How does a binder grip a surface whose helices are studded with glutamates, next to a glycine-rich loop that offers as much backbone as side chain? Such polar groups are well served by water, and burying them without a partner is costly. That is the problem posed by this site on a ribonuclease inhibitor from Sphingobacteriaceae, and the binder is a nanobody. All structures and outcomes here come from computation, with nothing measured by experiment.

Target: MNTNNNKTILTIYLDGSTITSIPSFYKQINEQLMQEEDWQLGESLDALDDVLYGGYGKWKNYDLLEIVWKDIAVSERALGIEATKAYYEAKPGAGSAYNQDFVKEKLKQLEEGTGQTYFEMVMEIIESHRDRVSLTKKS

Starting nanobody: EVQLVESGGGLVQTGDSLRLSCAASGSVSNFFIMAWFRQAPGKQRELVARVSITGSEQYADFAKVRFTISRDTAKQTVYLQMSSLRPEDTAVYYCAVTGRQEVYWGQGTQVTVSS

Here is the predicted structure of the unmutated complex.
Amino acid sequence: MNTNNNKTILTIYLDGSTITSIPSFYKQINEQLMQEEDWQLGESLDALDDVLYGGYGKWKNYDLLEIVWKDIAVSERALGIEATKAYYEAKPGAGSAYNQDFVKEKLKQLEEGTGQTYFEMVMEIIESHRDRVSLTKKS
Amino acid sequence: EVQLVESGGGLVQTGDSLRLSCAASGSVSNFFIMAWFRQAPGKQRELVARVSITGSEQYADFAKVRFTISRDTAKQTVYLQMSSLRPEDTAVYYCAVTGRQEVYWGQGTQVTVSS
């Protein structure tokens, strides 16, 4: 028996045509989810994971979050292989052999086709919250 | 632990079609990328096609017109439909799947295309 038939839903909209970079993606996340907070998320996958957990931000008072991602193919291209290479190449790893080896391995996987793009890493995080967060894709 | 079982290979003639499949089993987890690679004798392993969990597909140039990748997420299975096969498509075809931390590879299935 389903005991939770009247769940509240927050629907947010991402305009994929204007997500042209990692910063512009987090700008929209902050605009949609963090307007009621006096701070903003950093531009990191960990920050995305945290906000989708639902302990703060606009959707904390809702049961479910629906993300409608318009023109998602444009975002996928913008957060694709080139953006992901730049992301890894920009990481500060100069002090640690582990960090340098990790970045090299990720770049190798990306070039081989077995690695994830930044877009795919975002999708992985959204999928990991599928119990309470849904994604509607529009192209 | 993840196990991959490829099937569908064999000996065919030029112009024939084959459908390869690769079923992933083991740990209960979504695979974020499922892909087919191939390796012909004396050559390096090369990407044929990949499909992400979002359904986004990428093809090598030689495969764009003649091959189609698809996945069935419920069965954790990836397929490669190959059409208009040519002798240069002769290779061992490998399934690869990407989980959270690792890339897993299948044992390979032989495809041989006779002239």

Residues are numbered sequentially along each chain, not by an antibody scheme. At the start, the nanobody's Arg50 forms a salt bridge with the target's Glu120 and hydrogen bonds to the backbone of Gly113 and Gly115. Nanobody residues Phe37, Thr98, Val103 and Trp105 gather around the target's Thr114, while Phe32 and Ile33 rest on Glu124, Gln116 and Glu120. Each trial makes one or two swaps in the nanobody and is compared with the reference, the best design so far.

In the first trial, I53W makes predicted binding weaker. Ile53, in CDR2, only grazes the target's Lys137, and with tryptophan there the complex cannot be modelled reliably. The large indole may simply lack room.

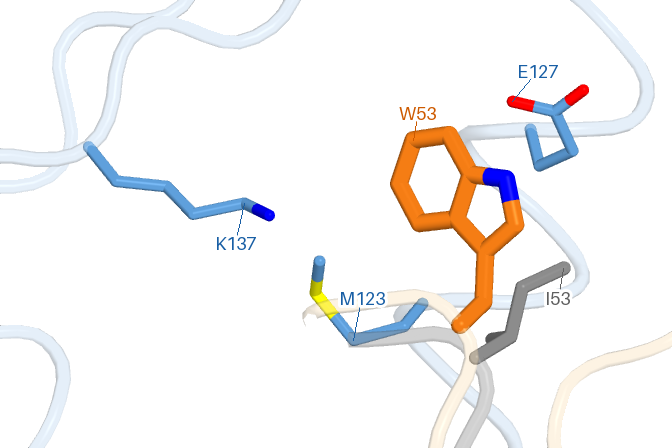
I53W near target Met123, Glu127 and Lys137, with the old side chain gray, the new one orange and target residues blue. Throughout, dashed lines are the polar contacts of just the one model drawn; the description keeps to bonds found in a majority of the models.

Consider T98Q. Relative to the reference, predicted affinity falls sharply. Thr98, in CDR3, hydrogen bonds to the backbone of the target's Thr114, and the variant has no dependable binding geometry. Glutamine can also donate a hydrogen bond, but it is probably too long for this spot.

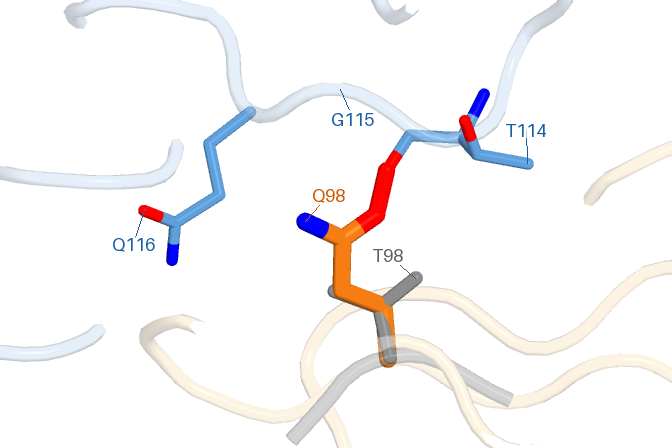
T98Q beside target Thr114, Gly115 and Gln116.

The next swap is S52R, and the modelled hold on the target is far looser. Ser52, in CDR2, barely reaches the target's Glu120, and the arginine variant finds no convincing placement. A positive charge looks attractive near a glutamate, but Arg50 already pairs with this one, and a second long side chain may crowd it.

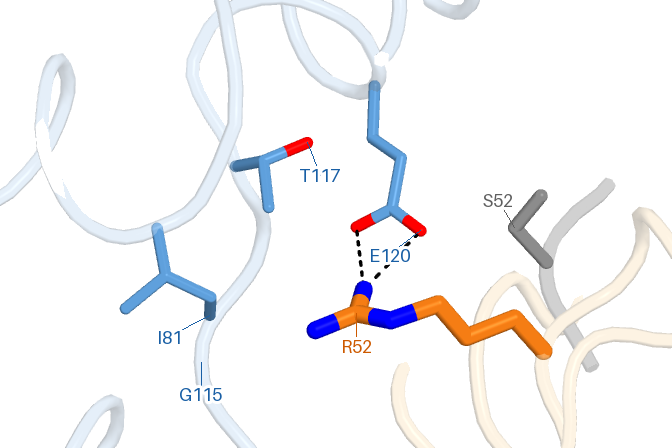
S52R with target Ile81, Gly115, Thr117 and Glu120.

I33T leaves predicted binding about the same. In CDR1, Ile33's packing against the target's Gln116 and Glu120 gives way to a threonine hydrogen bond with Glu120. The nanobody gains contacts with Glu127 and Gln116 but loses others with Glu112 and Thr114, apparently an even trade.

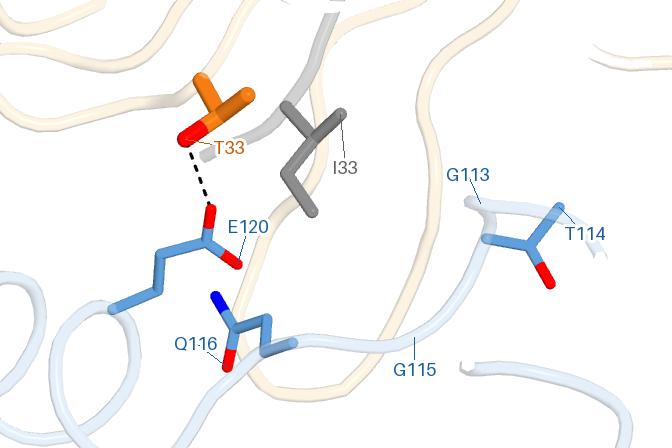
I33T among target Gly113, Thr114, Gly115, Gln116 and Glu120.

Consider R50Y together with T98A. Computed affinity is greatly lowered, and no trustworthy complex emerges. Tyrosine cannot reproduce Arg50's salt bridge with the target's Glu120, and alanine lacks the hydroxyl that Thr98 offers the loop backbone. Either loss could matter, and this trial cannot separate them.

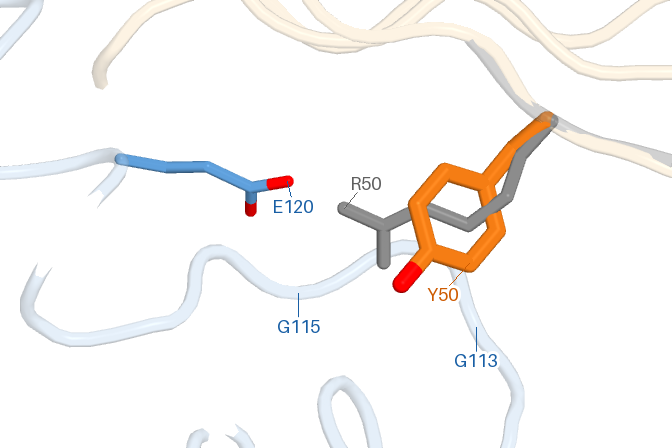
R50Y laid onto the earlier design's pose, with target Gly113, Gly115 and Glu120.

Now G99R and R100S are made together in CDR3, and the predicted hold is much tighter. Gly99 had no steady contact, and Arg100 only brushed the target's Glu124 and Ser128. Ser100 now hydrogen bonds through its backbone to Gln116 and Glu124, and through its hydroxyl to Glu124, while Arg99 touches these two only lightly. The nanobody's Asn30 also engages Glu127, and Phe32 reaches Gln116. A small polar residue plausibly lets the loop settle closer, though the credit belongs to the pair. Both swaps enter the reference.

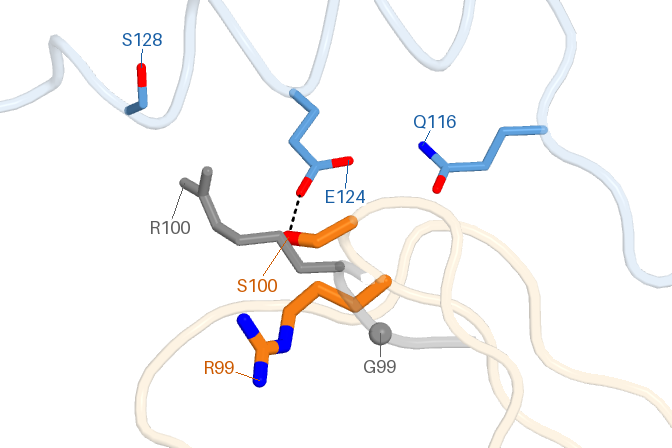
G99R and R100S facing target Gln116, Glu124 and Ser128.

N30L makes no real difference to predicted binding. Asn30, in CDR1, packs against the target's Glu127 and hydrogen bonds to it through both backbone and side chain. Leucine keeps only the packing, which suggests that those bonds add little net strength. Asparagine stays.

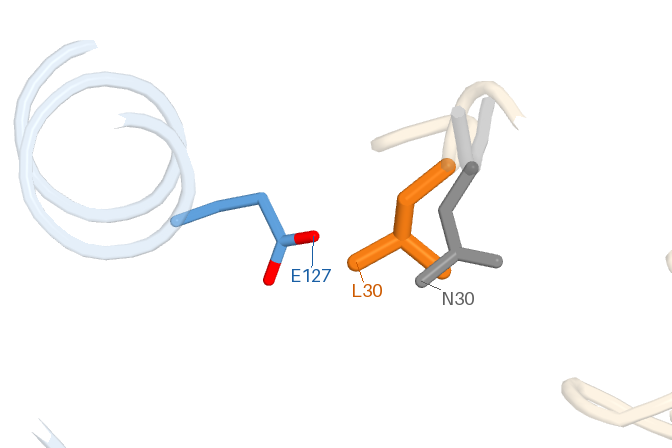
N30L next to target Glu127.

Consider S100G. Expected affinity drops far below that of the reference. Glycine retains the backbone bond to the target's Glu124 but loses the hydroxyl bond and the backbone bond to Gln116, and the nanobody's Asn30 lets go of Glu127. The serine side chain appears to help organize contacts beyond its own.

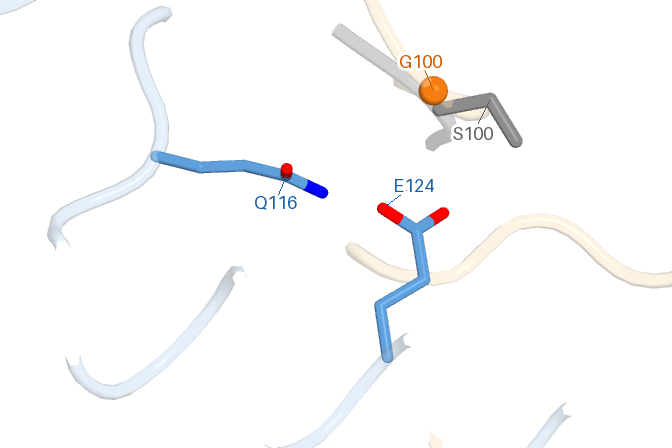
S100G with target Gln116 and Glu124.

With S29G, the modelled hold is tighter. Ser29, in CDR1, skims the target's Glu127 and Arg130, glycine skims only Glu127, and neighbouring Asn30 loses some packing. The contacts do not explain the gain, although glycine might allow an easier backbone conformation. Gly29 joins the reference.

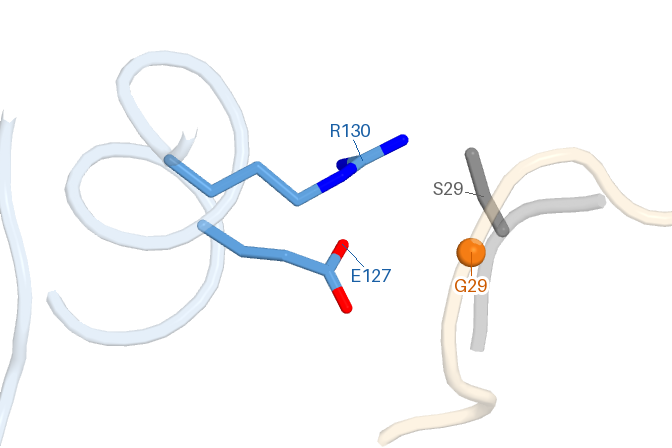
S29G near target Glu127 and Arg130.

N30E weakens predicted binding. The backbone bond to the target's Glu127 survives, but asparagine's side-chain bond is replaced by two negative charges close together. Since neutral leucine was tolerated here, repulsion is a likelier cause than the missing bond.

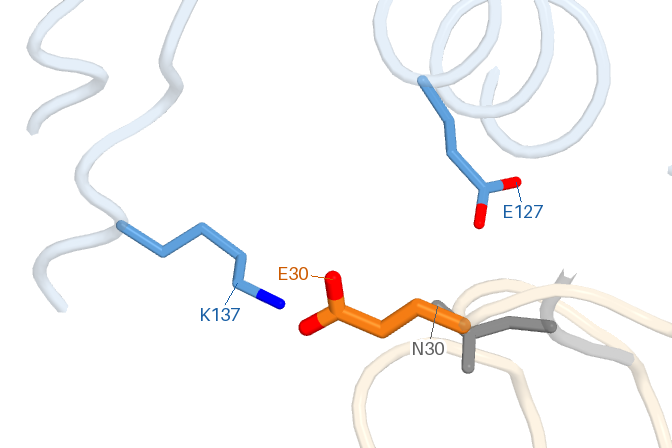
N30E with target Glu127 and Lys137.

Consider T98I. Computed affinity is neither raised nor lowered to any clear degree. Isoleucine gives up the hydrogen bond to the target's Thr114 backbone but packs against Thr114 and Gln116, with mixed gains and losses elsewhere. Set beside the glutamine result, this suggests that a compact, beta-branched shape matters more than the hydroxyl. The reference keeps threonine.

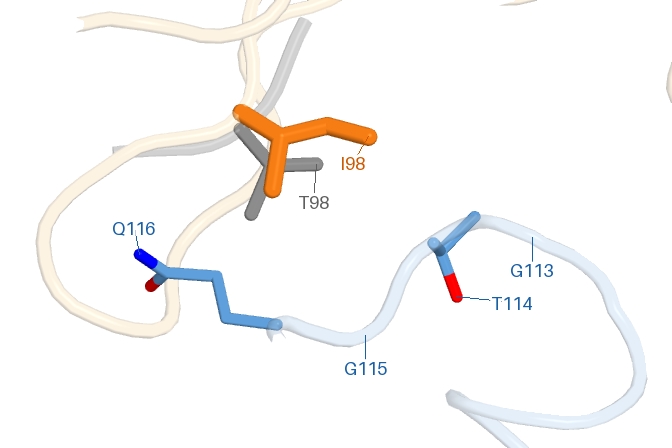
T98I against target Gly113, Thr114, Gly115 and Gln116.

The swap S56Y tightens the predicted hold. Ser56, in CDR2, hardly touches the target's Glu76 in the reference, whereas tyrosine lies against both Glu76 and Arg77. The nanobody's Asn30 also regains its packing on Glu127. Charged side chains have hydrocarbon stems, and an aromatic ring can plausibly cover these while leaving the charges in water. Tyr56 is carried forward.

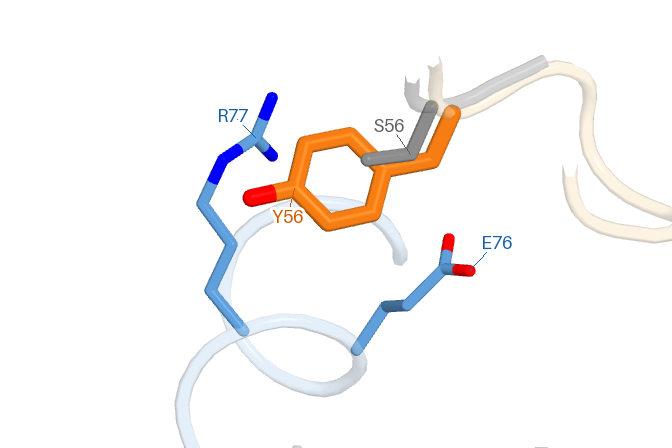
S56Y alongside target Glu76 and Arg77.

S100V makes predicted binding much weaker. Valine barely meets the target's Gln116 and Glu124, and all of serine's hydrogen bonds to them disappear. The nanobody's Asn30 and Gln101 lose contacts too. With both glycine and valine faring badly, this position seems to need a hydroxyl as well as small size.

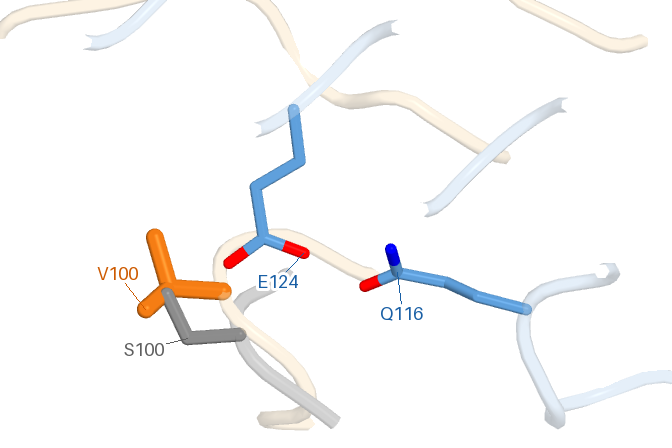
S100V with target Gln116 and Glu124.

Consider I33S. Modelled affinity is lowered by a wide margin. Ile33 packs against the target's Gly115, Gln116 and Glu120, while serine only brushes Glu120. The nanobody's Arg50 loses its grip on Gly113, and Arg99 loses a salt bridge that it makes with Glu127 in the reference. Threonine was tolerated in an earlier background, so branched bulk may be what supports this patch.

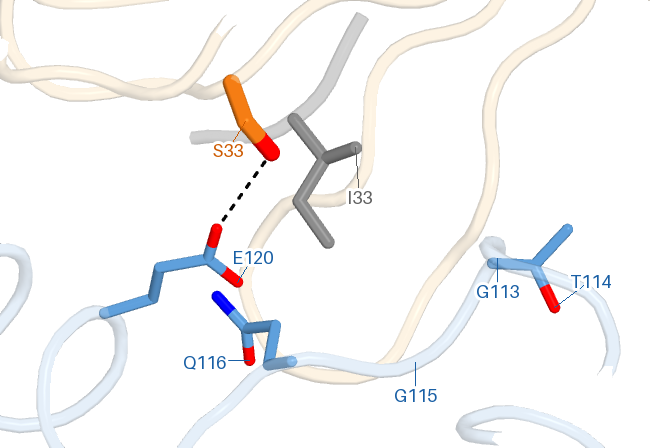
I33S among target Gly113, Thr114, Gly115, Gln116 and Glu120.

When F32M and I53V come together, the computed hold is tighter. Phe32 lay on the target's Met123, Glu124 and Glu127, and methionine keeps the first two while exchanging Glu127 for Gln116. Valine touches Met123 as isoleucine did, and the nanobody's Ser52, Thr54 and Arg99 gain packing on Glu120, Met123 and Glu124 respectively. Slimmer side chains may let the loops sit closer to the helix, but neither swap is tested alone. Both pass into the reference.

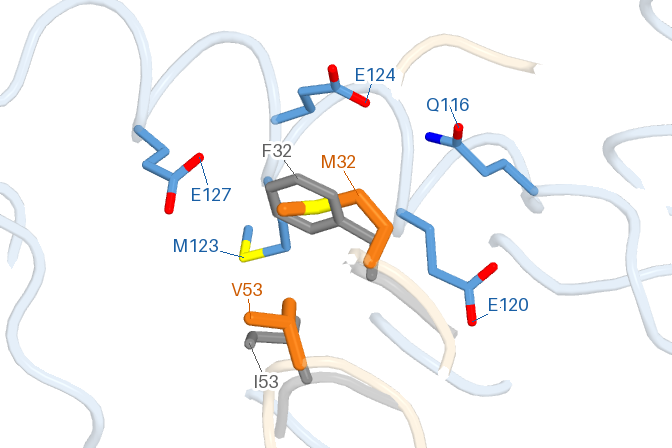
F32M and I53V with target Gln116, Glu120, Met123, Glu124 and Glu127.

S52Y combined with V103F makes predicted binding far weaker. In the reference, Ser52 hydrogen bonds to the target's Glu76 and packs against Glu120, while Val103 in CDR3 rests on Thr114. With two rings in their place, no reliable complex is found. Crowding at position 52 would fit the arginine result, but Phe103 could also be responsible.

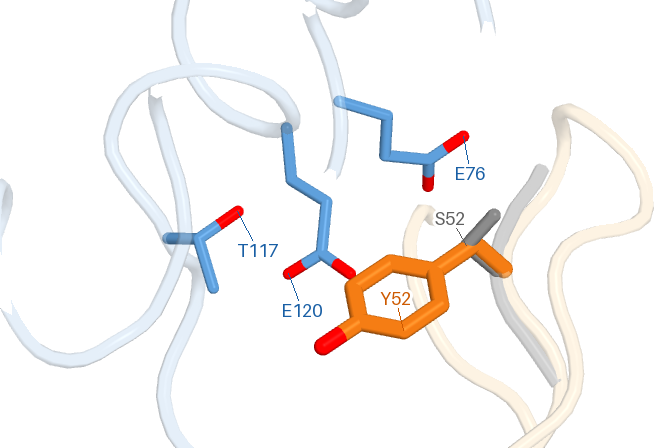
S52Y laid onto the earlier design's pose, with target Glu76, Thr117 and Glu120.

Consider V103P. Predicted affinity is essentially unchanged. Proline packs against the target's Thr114 as valine does, and the nanobody's Gln101 adds a contact with Met121. Either compact nonpolar residue seems adequate, and the reference retains valine.

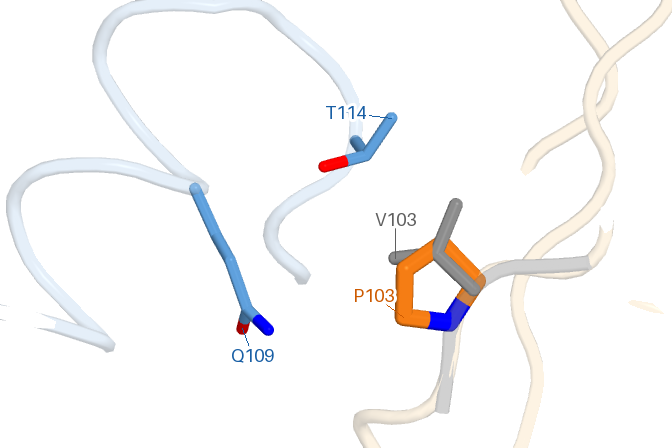
V103P near target Gln109 and Thr114.

The best design overall carries S29G, F32M, I53V, S56Y, G99R and R100S. It is predicted to bind far better than the starting nanobody, with a confidently modelled interface.

Final nanobody: EVQLVESGGGLVQTGDSLRLSCAASGSVGNFMIMAWFRQAPGKQRELVARVSVTGYEQYADFAKVRFTISRDTAKQTVYLQMSSLRPEDTAVYYCAVTRSQEVYWGQGTQVTVSS

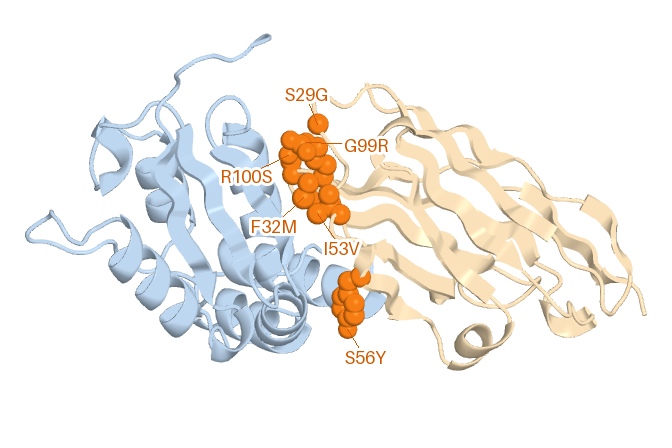
The whole final complex, with the target pale blue, the nanobody pale orange and side chains that differ from the start as orange spheres.

For this target, the predictions favor a binder that grips both the loop around Thr114 and the acidic helix beside it. On the loop side, the nanobody's Arg50 links the target's backbone to Glu120, and Phe37, Val103 and Trp105 pack around Thr114. Positions 33 and 98 do best with beta-branched side chains, either isoleucine or threonine.

Along the helix, the clearest preference is for serine at nanobody position 100, bonded to the target's Gln116 and Glu124. Next to it, Arg99 forms salt bridges with Glu124 and Glu127 in the final model. Met32 and Val53 are favored as a pair over the target's Met123. Elsewhere on the nanobody, the models prefer glycine at 29, a neutral residue at 30, and tyrosine at 56 to cover the target's Glu76 and Arg77.

The predictions argue against large side chains at nanobody positions 52 and 53, glutamine at 98, shrinking position 33 to serine, removing the hydroxyl at 100, and placing a negative charge beside the target's Glu127. Even on this acidic surface, an added positive charge seems useful only where it fits.